# Exploring a nanobody interface with a RovC-like protein

The target was the T6SS transcription factor RovC-like DNA binding domain-containing protein from Hyphomicrobiales.

Target sequence: MNGSTGTDGTQSSTLRDEVPWSESLTSYDRQHFKIYLRILDACADNASEEEMAHRILGIDPSIEPVRAKKALRSHIDRANWMVTTGYKELFAG

Starting nanobody, numbered sequentially rather than by an antibody scheme: QLQLVESGGGLVQAGGSLRLSCTASGSSLLMGWFRQGPGKEREFVAVIFIMLGSTYYVDSVKGRFTISRDNAKNTLYLQMNSLKSEDTAVYYCAAISLDSDFVLYWGKGTRVTVSS

All structures and binding effects here were predicted by computer, not measured in a laboratory.

## Around the target's F33 and Y87

The first candidate, L29I, was predicted to bind about as well as the starting nanobody. Leucine had rested against the target's F33, and its isomer isoleucine kept that contact while also reaching target L37. The binder's neighboring L30 lost touch with F33, however, which may have offset the gain. The starting sequence remained the working design.

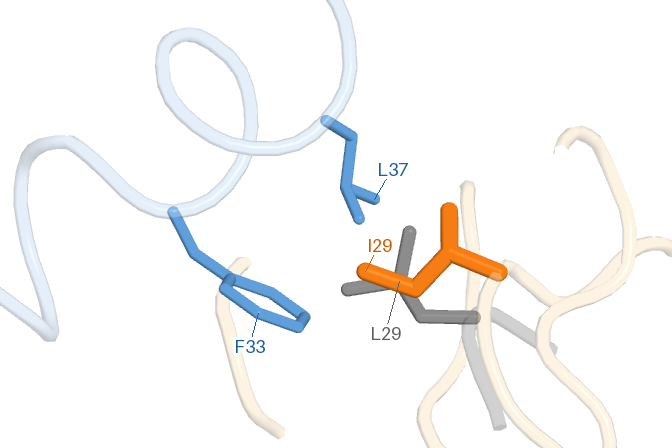
L29I, with the old side chain in gray, the new one in orange and target residues F33 and L37 in blue. Here and below, any dashes link polar atoms that lie close in one sampled model; a bond that most other predictions lack is treated as absent in the text.

Relative to the working design, Y56Q strengthened the predicted association. Tyrosine had leaned on the target's V83, whereas glutamine lay against Y87, about a helical turn along. The slimmer, more flexible side chain may have fitted more easily beside that aromatic ring. Y56Q was carried forward.

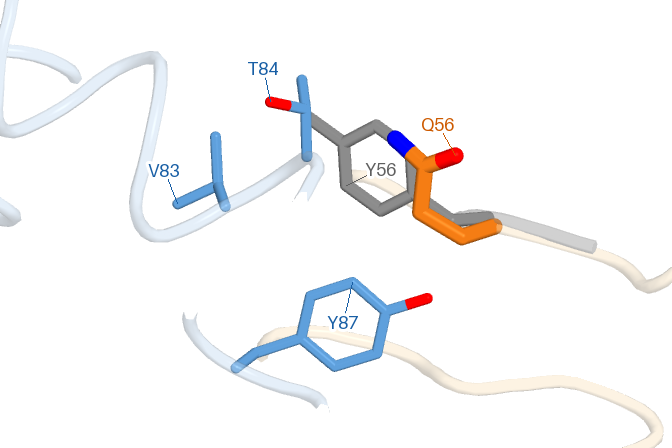
Y56Q beside target residues V83, T84 and Y87.

Per the model, F49M probably impaired recognition of the target severely. The binder's phenylalanine had bridged target F33, V83 and Y87, linking two helical stretches. With methionine, no reliable bound arrangement emerged, so its contacts could not be read. A flexible chain, though hydrophobic, may be a poor substitute for a broad, rigid ring here. F49 stayed.

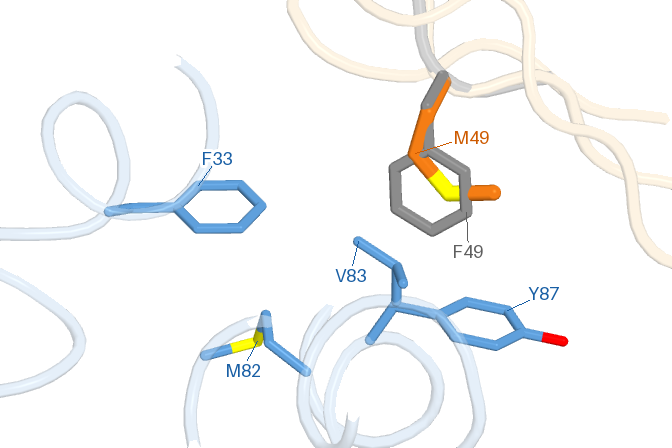
F49M laid onto the earlier design's pose, near target F33, M82, V83 and Y87.

Another candidate at that position, F49T, was predicted to be a far worse binder than the working design. It too could not be placed on the target with confidence. Threonine is short and partly polar, and presumably could not span the surface that phenylalanine had covered. The replacement was dropped.

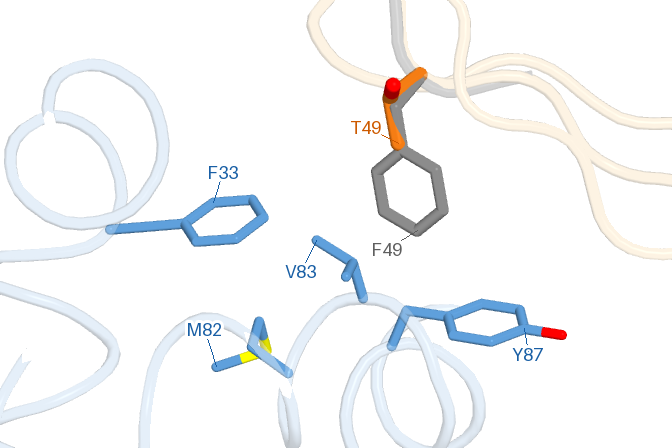
F49T laid onto the earlier design's pose, near target F33, M82, V83 and Y87.

## Beside the target's L37 and F91

M51Q did not appreciably alter the computed association. Methionine had touched the target's L37, while the more polar glutamine found no lasting partner. That contact therefore seemed dispensable, perhaps because the binder's L52 also covered L37. The working design kept M51.

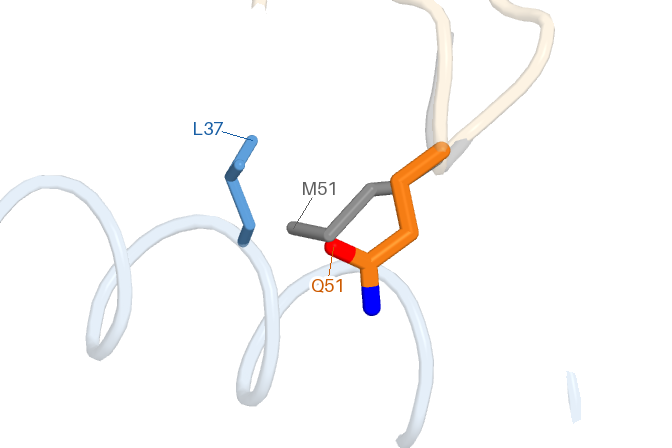
M51Q next to target residue L37.

According to the model, V47A probably left recognition intact. Alanine met the same target rings as valine had, Y87 and F91, although the binder's M51 slipped away from target L37. A lone methyl group appeared to be enough at this framework position, but it offered no advantage, and V47 was retained.

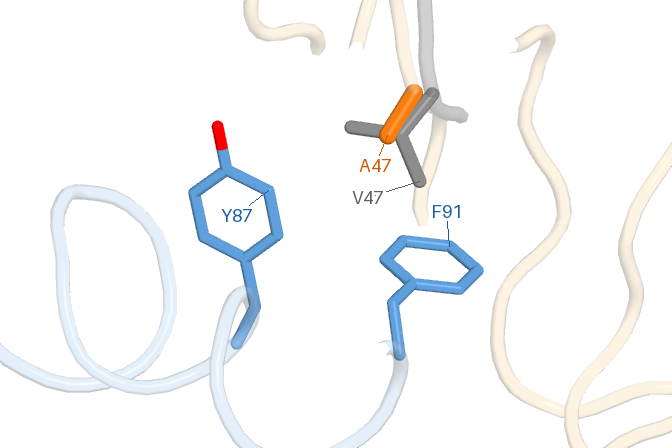
V47A with target residues Y87 and F91.

## Near the target's R30 and K34

The F102E candidate was predicted to be a better binder than the working design. Phenylalanine, in the nanobody's third binding loop, had contacted target R30, F33 and L90; glutamate touched only R30. Elsewhere, the binder's L29 picked up target L37, and its M51 picked up target D41. A negative charge may suit the neighborhood of an arginine, though no salt bridge was identified and the other shifts could also have contributed. F102E joined the working design.

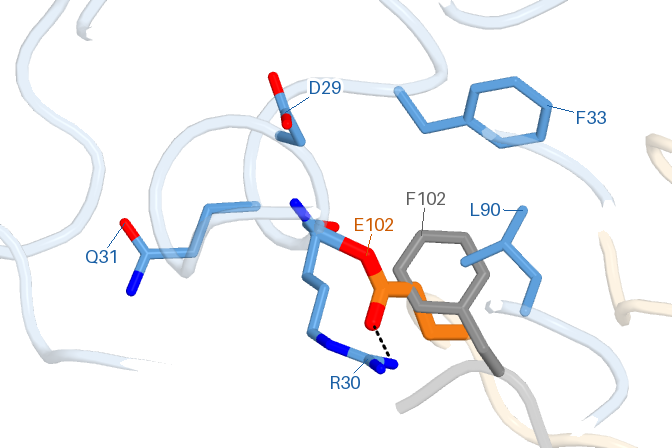
F102E among target residues D29, R30, Q31, F33 and L90.

In the same loop, L98F strengthened the modelled association. Leucine had lain against the target's K34, while phenylalanine settled against R30 and F33. A flat ring can pair well with both arginine and another aromatic side chain, which may have outweighed the loss of contact between binder M51 and target D41. L98F was kept.

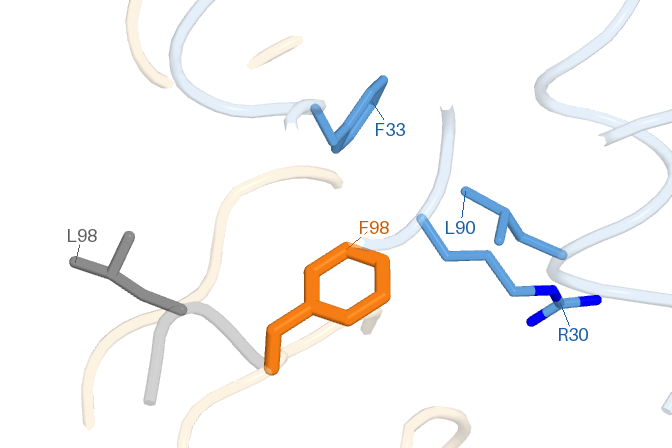
L98F near target R30, F33 and L90, with the old binder laid onto the new pose.

## Around the target's L90 and F91

The model indicated that A94Y probably impaired recognition by a wide margin. Both alanine and tyrosine touched the target's F91, and the binder's W106 now reached it too. But binder L30 and V47 lost their hold on F91, and binder F49 parted from target F33. The large ring seemed to crowd a snug site at its neighbors' expense. Alanine stayed.

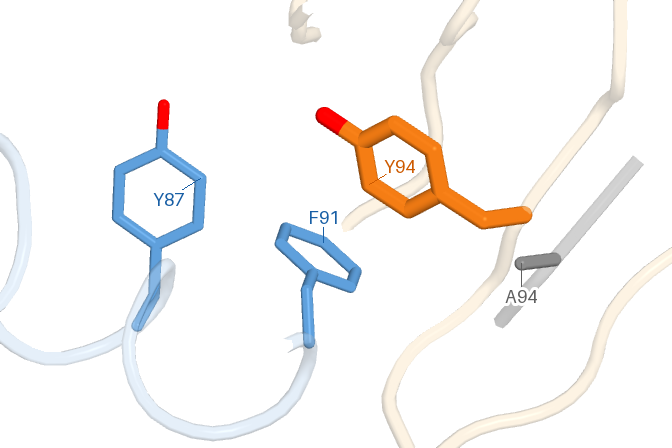
A94Y with target residues Y87 and F91.

L104F gave a far worse predicted binder than the working design. Phenylalanine preserved leucine's contact with target F91 and added L90. Meanwhile, the binder's I96, L30 and M51 lost contact with the target's F91, Y87 and R38, respectively. Extra bulk may have nudged the partners out of alignment, so that a local gain came with losses across the interface. L104 was retained.

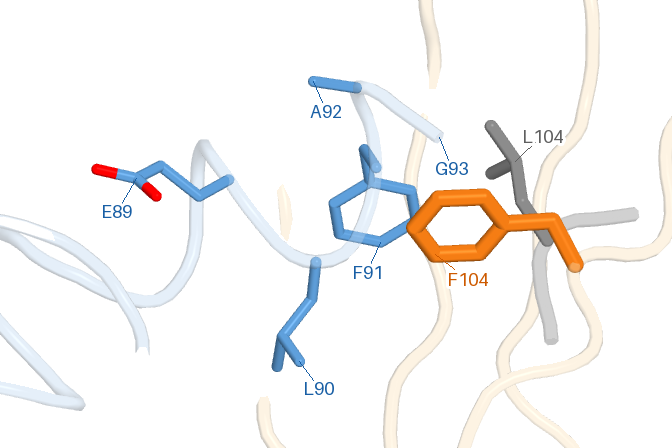
L104F beside target residues E89, L90, F91, A92 and G93.

## The target's L37, L40 and D41 patch

Compared with the working design, L52W greatly weakened the predicted association. Leucine had nestled among target L37, L40 and D41, but the tryptophan candidate yielded no trustworthy complex to inspect. Its double ring may simply have been too large for this patch, and it was set aside.

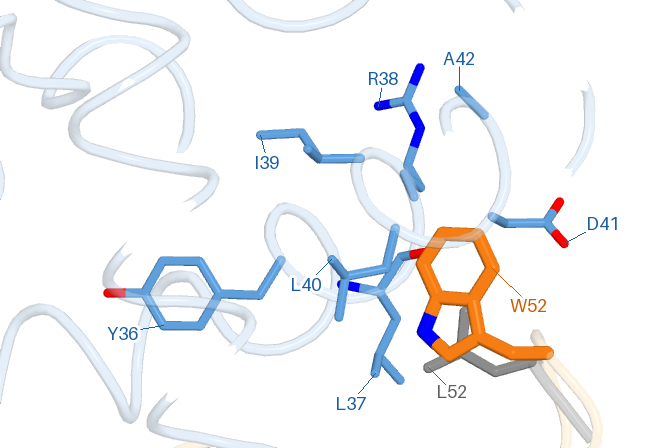
L52W laid onto the earlier design's pose, along target residues Y36 through A42.

Per the model, L52M probably impaired recognition, though less drastically. Methionine still touched target L40 and D41 but missed L37, and the binder's L30 lost target Y87. Together with the tryptophan result, this suggested that leucine's compact, branched shape mattered beyond hydrophobicity alone. L52 remained.

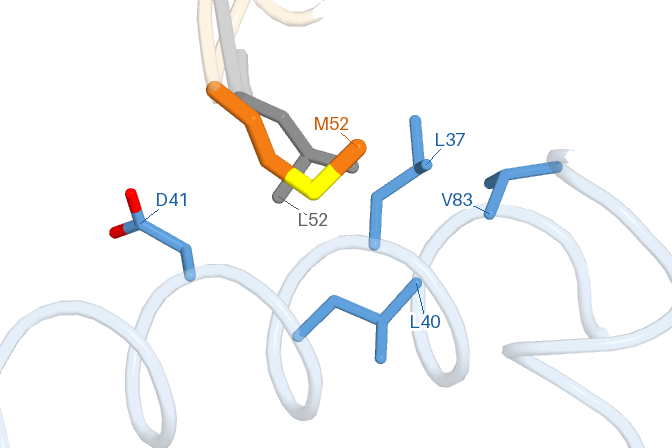
L52M with target residues L37, L40, D41 and V83.

## Along the target's V83 to Y87 helix

The Q56W candidate was predicted to be about as good a binder as the working design. Tryptophan kept glutamine's contact with target Y87, added T84 and formed a hydrogen bond to the backbone of target V83. These richer contacts did not explain the unchanged outcome. Glutamine stayed in place.

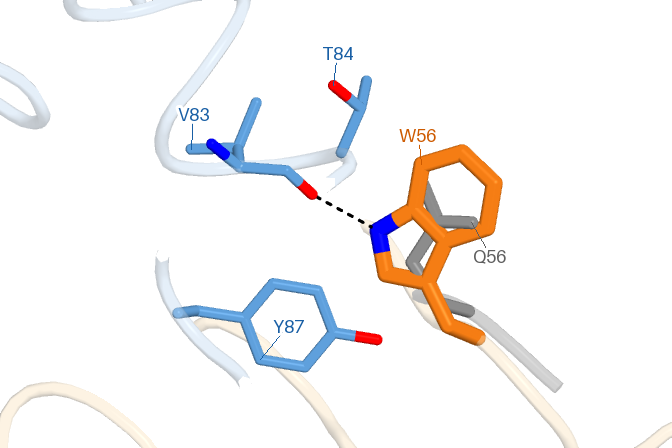
Q56W beside target residues V83, T84 and Y87.

## In and around the binder's third loop

D101V strengthened the computed association relative to the working design. Aspartate had made no consistent contact, whereas valine tucked against target R30, F33 and L90. The binder's F98 also shifted, leaving R30 and F33 to lie against target K34 and hydrogen-bond to it through its own backbone. A nonpolar side chain plausibly suited the greasy F33 and L90 surface better than a charged one, and the rearrangement may have helped as well. D101V was carried forward.

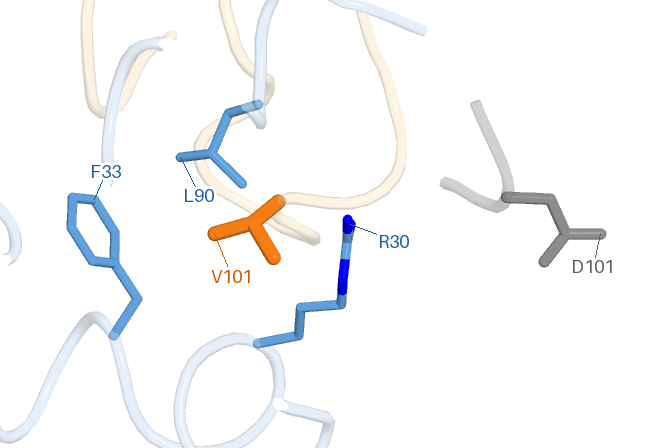
D101V near target R30, F33 and L90, with the old binder laid onto the new pose.

In the model, A94V probably impaired recognition. Valine touched target F91 just as alanine had, but binder L30 lost target Y87 and binder V101 lost target L90. The penalty was milder than with tyrosine, consistent with a site that had little room to spare. A94 was kept.

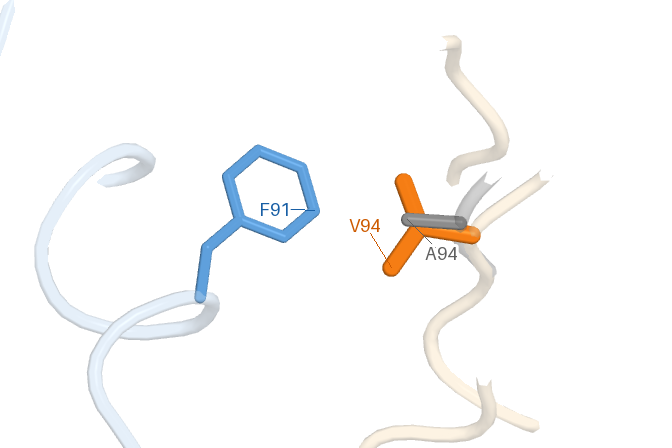
A94V next to target residue F91.

The F98V candidate was predicted to bind far worse than the working design. The backbone hydrogen bond to target K34 survived, but the shorter side chain no longer pressed against that lysine. Binder I96 also lost target F91, while binder M51 regained target D41. The ring's reach along the lysine's hydrocarbon stem apparently supplied something the hydrogen bond alone could not. F98 stayed.

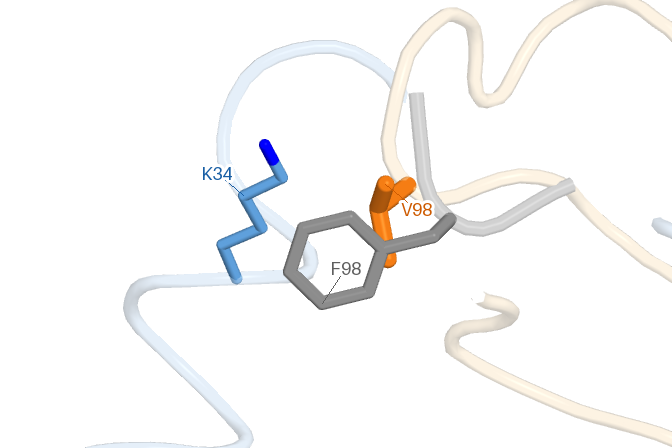
F98V next to target residue K34.

## The whole interface

The best design overall combined Y56Q, L98F, D101V and F102E. It was predicted to bind far better than the starting nanobody, and its interface was modelled with confidence.

Final sequence: QLQLVESGGGLVQAGGSLRLSCTASGSSLLMGWFRQGPGKEREFVAVIFIMLGSTQYVDSVKGRFTISRDNAKNTLYLQMNSLKSEDTAVYYCAAISFDSVEVLYWGKGTRVTVSS

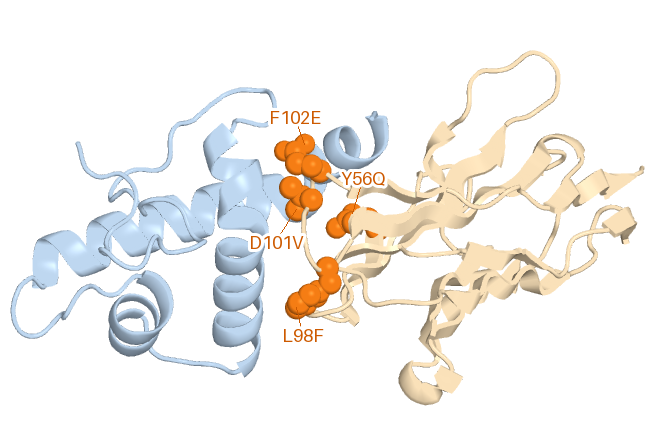
The final complex, with the target in pale blue, the binder in pale orange and side chains that differ from the start as orange spheres.

The predictions favored a largely hydrophobic binder surface spanning the target's helices. Binder L30, F34, V47, A94, I96 and L104 surrounded target F91, with binder F44 against Y87 and binder L29 against F33 and K34. Among the side chains tried, the model preferred an aromatic ring at binder position 49 to bridge target F33, V83 and Y87, and leucine at 52 for the target's L37, L40 and D41 patch.

In the third loop, it favored phenylalanine at 98, nonpolar valine at 101 and glutamate over phenylalanine at 102, although that glutamate had no steady contact in the final complex. At binder position 56, glutamine and tryptophan, which both reached target Y87, served about equally. Binder positions 29, 47 and 51 each tolerated the one replacement tried.

The predictions argued against adding bulk at binder positions 52, 94 or 104, giving up leucine's branching at 52, or removing the rings at 49 and 98. Side chains that fitted without unsettling the packing around the target's Y87 and F91 seemed more valuable than those that merely touched more of the target.